The starting design is a nanobody directed at a DUF952 domain-containing protein from Alphaproteobacteria. All structures and binding effects here are predictions, not experimental findings.

Target sequence: MMQGPVIHKILPQDVHDQMSNRGEFVGWRDDLDDGFIHCSTTPQLAGTLAKHFEGFDRLVLLSFDAAILPGVTWETSRNNMQFPHIYGPLDLTKAFSTQLLIRGDDGQFAMPEDLA

Starting nanobody: EVQLVESGGGLVEAGGSLRLSCVASGLTGRRYSMAWFRQVPGQEREFVSHISYSGRYKYYADSVKGRFTISRDNAKNAMYLQMNELKPDDTAVYYCAAVLFLGSPPYYDNAYDFWGQGTQVTVSS

In silico complex, binder last:
Amino acid sequence: MMQGPVIHKILPQDVHDQMSNRGEFVGWRDDLDDGFIHCSTTPQLAGTLAKHFEGFDRLVLLSFDAAILPGVTWETSRNNMQFPHIYGPLDLTKAFSTQLLIRGDDGQFAMPEDLA
Amino acid sequence: EVQLVESGGGLVEAGGSLRLSCVASGLTGRRYSMAWFRQVPGQEREFVSHISYSGRYKYYADSVKGRFTISRDNAKNAMYLQMNELKPDDTAVYYCAAVLFLGSPPYYDNAYDFWGQGTQVTVSS
């Protein structure tokens, strides 16, 4: 049983593959310009994919128990929703699930059923 | 050498406005976040506002929300604080701060590596 909420990081496969060799992730794209690692809760995933990943057909979904990660802060962002932001590096080896998201023929990513 | 230089402080009557500026040098080509803190002598330094390098993320202390607006102009390496509806409780030395990598939430002063000398804001009744 998870001790805290589930949060997710979405990365292009090449970014994930490069970063898995380092053992820690300091951010990618907007994370670097915004000063924290952007994550999403499970209900937020569809919005994140639509808003930020339109040009991608294959992505990696990493899932974490937020309670075991240092630096997770819940901050208001778009639509007055609280989004999980990580200040500091993220240890990708702490993901309890790493899954491939593939965009389907309808233009939407097929989401795994049991993301929690 | 990184330098942060504040300006725009002064004396203003309650209900008035001031605009603070901070110009950073020595950070060209780098991504850096910036913040305003303030301090009354004998008291702890207080978070006022933060702005990410992109300008997309702005945070405000509850005591200043709706009255203060942070902004930045990266072409000028500058950050600004528009302070409206000033109150005597806003009287303090205002400090500019900056950091290349936030290892903690931005409302803590230990998140920042570089600090200016401060500019005095005095609000009279």

Residues are numbered sequentially along each chain, without an antibody scheme. The nanobody's CDR1 and CDR2 loops meet an acidic helical stretch, where R31 forms a salt bridge with target D33, and R56 with target D30 and D34. Nearby, binder Y57 lies against target D34, F36 and H38, and binder Y59 reaches target E75. CDR3 rests on target V26, G35 and the loop from Y87 to P89. Each candidate is made from, and compared with, the parent sequence, meaning the best design so far.

Does S54H/Y57M/P106K strengthen or weaken the complex with the target?

Result: It is predicted to weaken it greatly. In the parent, S54 hydrogen-bonds to target D34, Y57 lies against target F36 and H38, and P106 touches target Y87. The candidate has no reliable modelled position. Any of these replacements could be disruptive, and their effects cannot be separated.

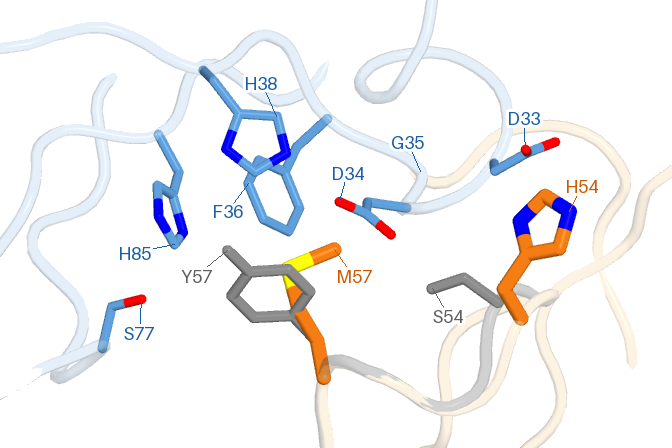
Y57M and S54H are overlaid on the parent's pose near target D33, D34, F36 and H38, with old side chains gray, new ones orange and target residues blue. Here and below, any dashes link polar atoms that lie close in one sampled model; only those that persist from model to model count as bonds in the text.

Is Y57S positive, negative, or null for affinity?

Result: Negative, the prediction says. The binder's tyrosine covers target D34, F36 and H38, whereas the serine candidate cannot be placed with confidence. Serine is probably too small to cover that surface.

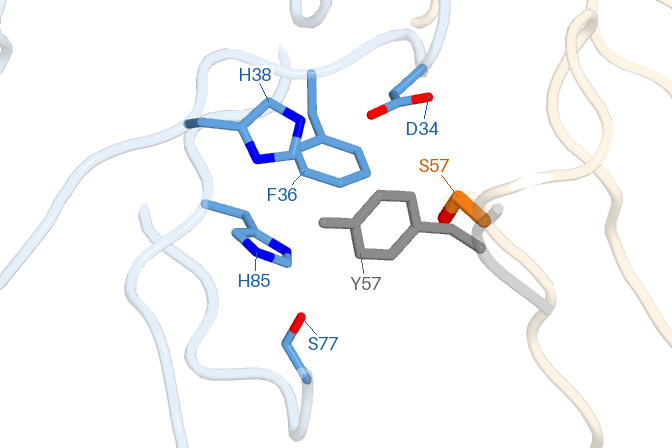
Y57S is shown with target D34, F36 and H38.

How is binding affected by R31E/Y57F/G103D?

Result: Very negatively, as modelled. Originally, R31 pairs with target D33, Y57 contacts target D34, F36 and H38, and G103 grazes target Y87 and G88. No dependable arrangement emerges afterward. Adding negative charge near an acidic site plausibly causes repulsion, though losing the tyrosine hydroxyl may also matter.

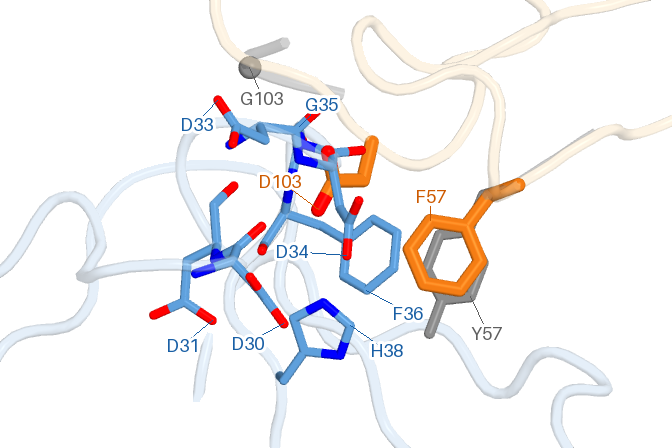
Y57F and G103D are overlaid on the parent's pose, with target D33, D34, F36 and H38.

Is the S54M candidate a stronger binder?

Result: No, it is expected to be weaker. Binder S54 sits against target D33, shares a backbone hydrogen bond with it, and also hydrogen-bonds to target D34. With methionine, the placement becomes uncertain. A longer side chain without a hydroxyl seems ill suited to this close polar contact.

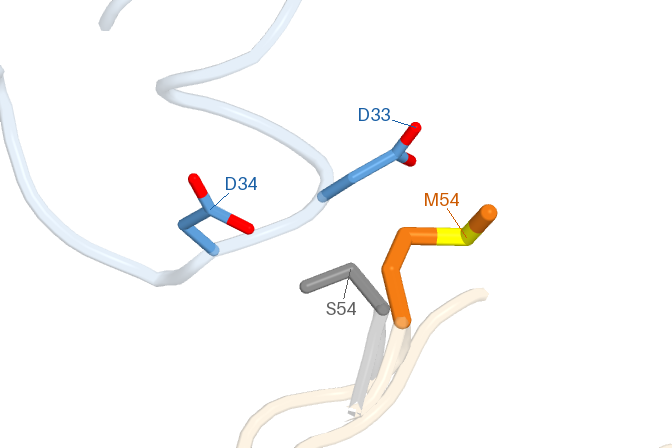
S54M is overlaid on the parent's pose beside target D33 and D34.

Hypothetically, would R56Y make this nanobody worse at binding the target or better?

Result: Far worse, by prediction. Binder R56 forms salt bridges with target D30 and D34, and the candidate yields no trustworthy complex. Uncharged tyrosine cannot replace that ionic pairing, which probably explains the loss.

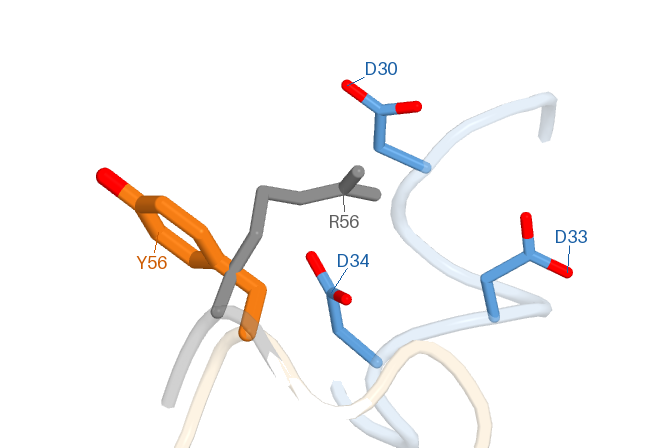
R56Y is shown with target D30, D33 and D34.

Would L102M hurt the binder's grip on the target?

Result: No, it is predicted to improve it. In CDR3, methionine keeps leucine's packing against target Y87 and its backbone hydrogen bond with target G88, but loses the contact with target G35. The flexible side chain may fit Y87 more comfortably, though the contacts alone do not explain the gain. L102M enters the parent sequence.

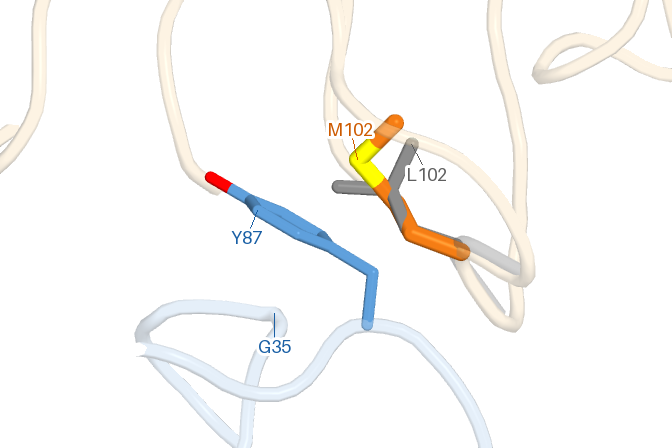
L102M is shown with target G35 and Y87.

Does G103R strengthen or weaken the complex?

Result: It strengthens the modelled complex. Glycine only brushes target Y87 and G88, and arginine touches these and P89 just as lightly. No salt bridge appears, so the benefit may come from longer-range attraction to the acidic site or from a less flexible CDR3. G103R is carried forward alongside L102M.

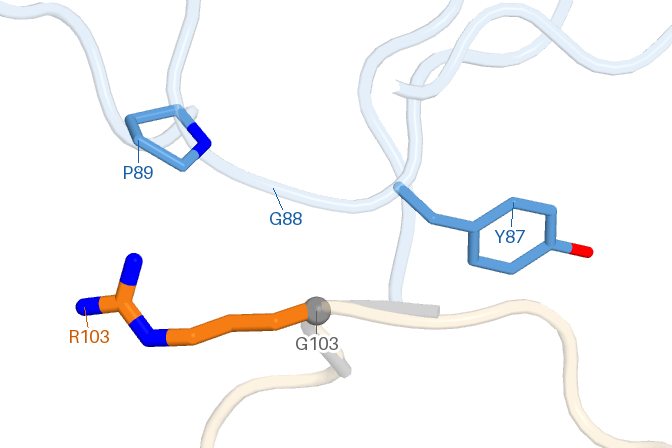
G103R is shown with target Y87, G88 and P89.

Would you rate Y59W as positive, negative, or null for affinity?

Result: Strongly negative, as computed. Binder Y59 lies against target E75 and hydrogen-bonds to it, while the tryptophan candidate has no well-defined position. The larger ring, lacking a hydroxyl, probably cannot reproduce that geometry.

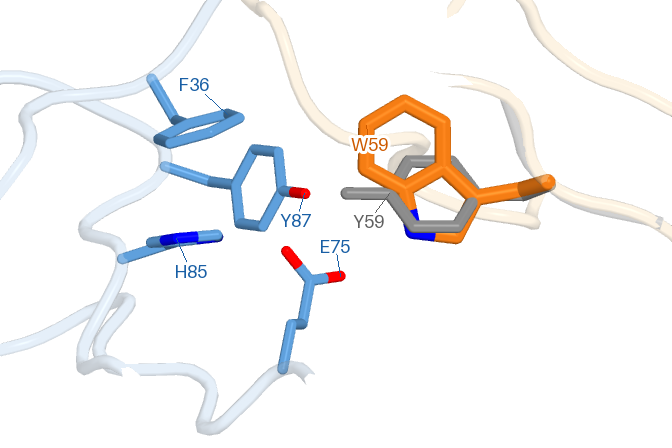
Y59W is overlaid on the parent's pose near target F36, E75, H85 and Y87.

How is binding affected by S104A?

Result: It isn't, really, according to the prediction. Serine and alanine both just skim target Y87, suggesting that the hydroxyl contributes little. The parent sequence keeps S104.

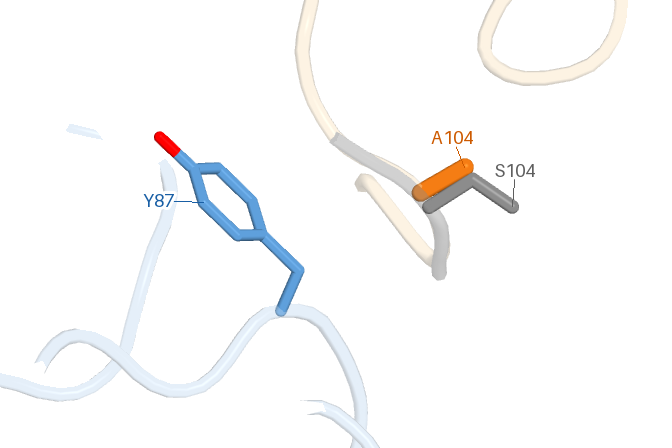
S104A is shown with target Y87.

Is the Y53W candidate a stronger binder?

Result: No, it is expected to bind about as well. Either residue rests against target D33 and forms a backbone hydrogen bond with it. That bond needs no particular ring, which may explain the tolerance. The parent sequence is unchanged.

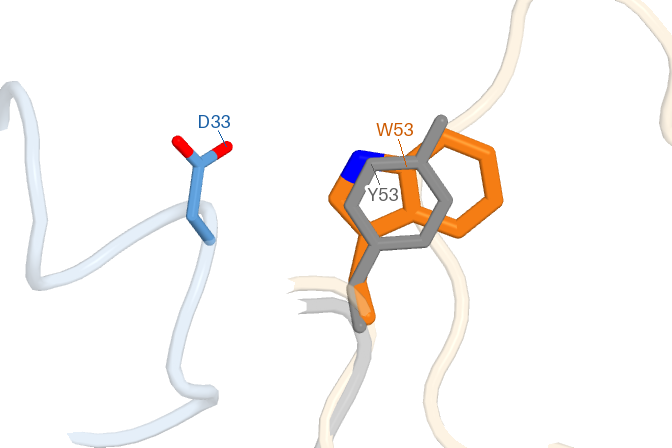
Y53W is shown with target D33.

Would S52V/Y53W/A111I make the nanobody worse at binding or better?

Result: Better, as modelled. V52 contacts target D34 as serine does, W53 preserves the contacts with target D33, and neither residue at binder position 111 steadily touches the target. Elsewhere, binder M102 gains packing against target G35, and binder P105 against target T73, suggesting that CDR3 settles more closely. Since Y53W alone is neutral, the gain could come from either other edit or from the combination. All three enter the parent sequence.

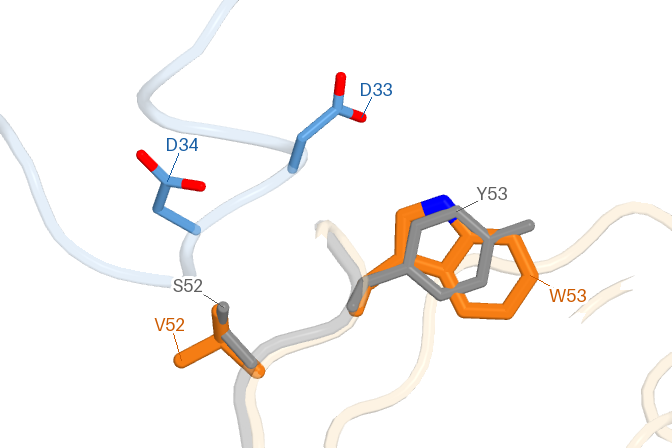
S52V and Y53W are shown with target D33 and D34.

Would V52S/M102L/R103G hurt the binder's grip?

Result: Yes, it is predicted to weaken binding greatly. These reversions change few local contacts. S52 still meets target D34, L102 retains target G35, Y87 and G88, and G103 loses only a glancing touch on target P89. Binder Y57, however, loses its packing against target H85. Such small changes do not fully explain the drop, but it agrees with the earlier gains from L102M and G103R. The parent keeps V52, M102 and R103.

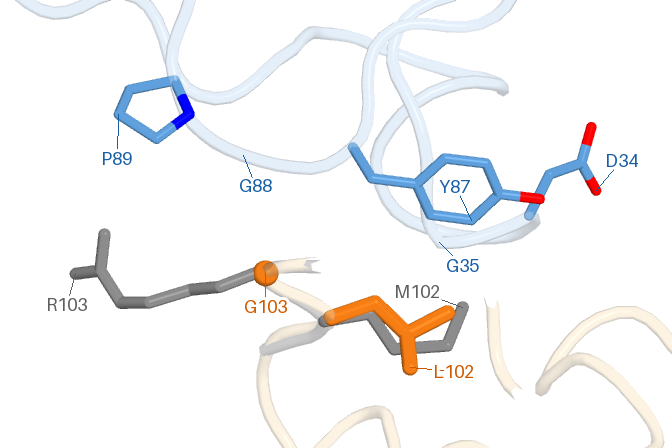
M102L and R103G are shown with target G35, Y87, G88 and P89.

Does Y57T strengthen or weaken the complex with the target?

Result: It greatly weakens the predicted complex. In this parent, Y57 nestles against target D34, F36, H38 and H85 and hydrogen-bonds to target S77. The threonine candidate cannot be positioned reliably. As with serine, a hydroxyl on a short side chain appears unable to replace tyrosine's reach and broad face.

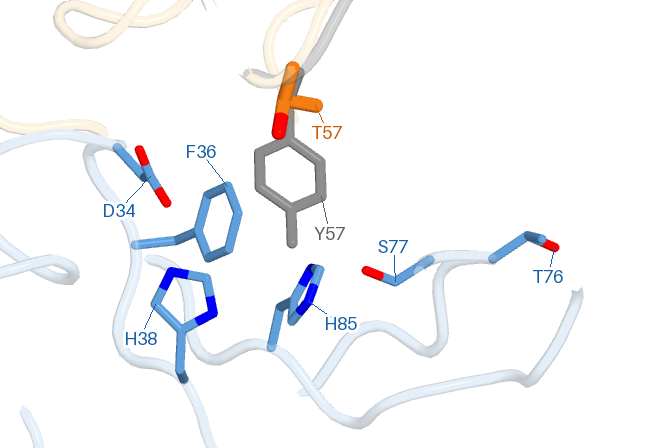
Y57T is shown with target D34, F36, H38, S77 and H85.

Is R103K positive, negative, or null for affinity?

Result: Null, by prediction. Arginine grazes target Y87, G88 and P89, and lysine grazes only Y87 and G88. Their similar showing fits a role for positive charge, or simply for replacing glycine, more than a specific arginine contact. R103 stays.

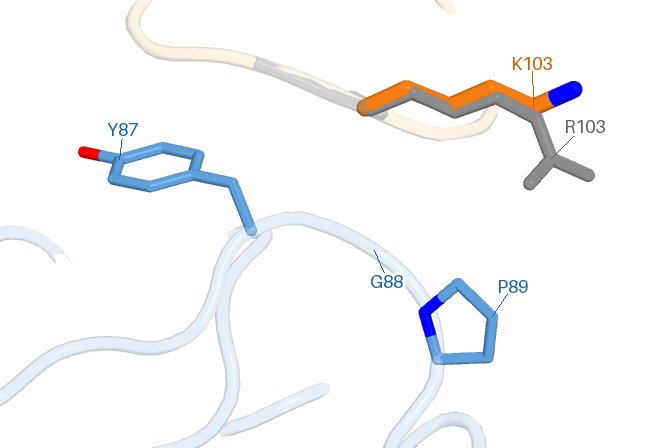
R103K is shown with target Y87, G88 and P89.

How is binding affected by R56Y/S104Y/P105L?

Result: Very negatively, as computed. In the parent, R56 pairs with target D30 and D34, S104 brushes target Y87, and P105 rests against target T73 and Y87. The candidate's placement is too uncertain to describe new contacts. R56Y alone causes a large predicted loss in an earlier parent and may suffice here, leaving the other edits' effects unknown.

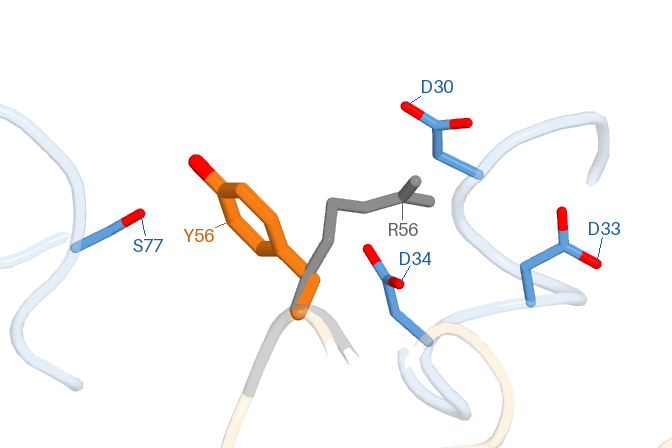
R56Y is overlaid on the parent's pose near target D30, D33, D34 and S77.

The best design overall carries S52V/Y53W/L102M/G103R/A111I. It has a confidently modelled interface and is predicted to bind far better than the starting nanobody.

Final sequence: EVQLVESGGGLVEAGGSLRLSCVASGLTGRRYSMAWFRQVPGQEREFVSHIVWSGRYKYYADSVKGRFTISRDNAKNAMYLQMNELKPDDTAVYYCAAVLFMRSPPYYDNIYDFWGQGTQVTVSS

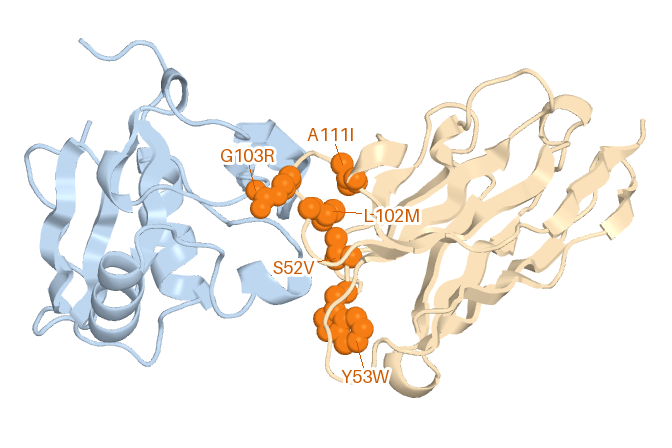
The whole final complex shows the target in pale blue and the binder in pale orange, with side chains that differ from the start as orange spheres.

The predictions favor a binder that meets the target's acidic D30, D33 and D34 with positive charge and hydrogen bonds: arginine at binder position 56, a small polar serine at 54 and, on less direct evidence, arginine at 31. They also favor tyrosine at 57, against target F36, H38 and H85, and at 59, against target E75. Binder position 53 accepts tyrosine or tryptophan, while V52 and I111 are supported only as part of a combination.

Around target Y87, the modelled interface rests on the binder's nonpolar F101, M102, P105 and P106. Methionine is preferred over leucine at 102, and arginine or lysine suits the lightly touching position 103. The predictions argue against removing the charge at 56, shrinking the side chain at 57, or putting bulkier residues without a hydroxyl at 54 or 59. More tentatively, they disfavor adding acidic residues facing this already acidic site.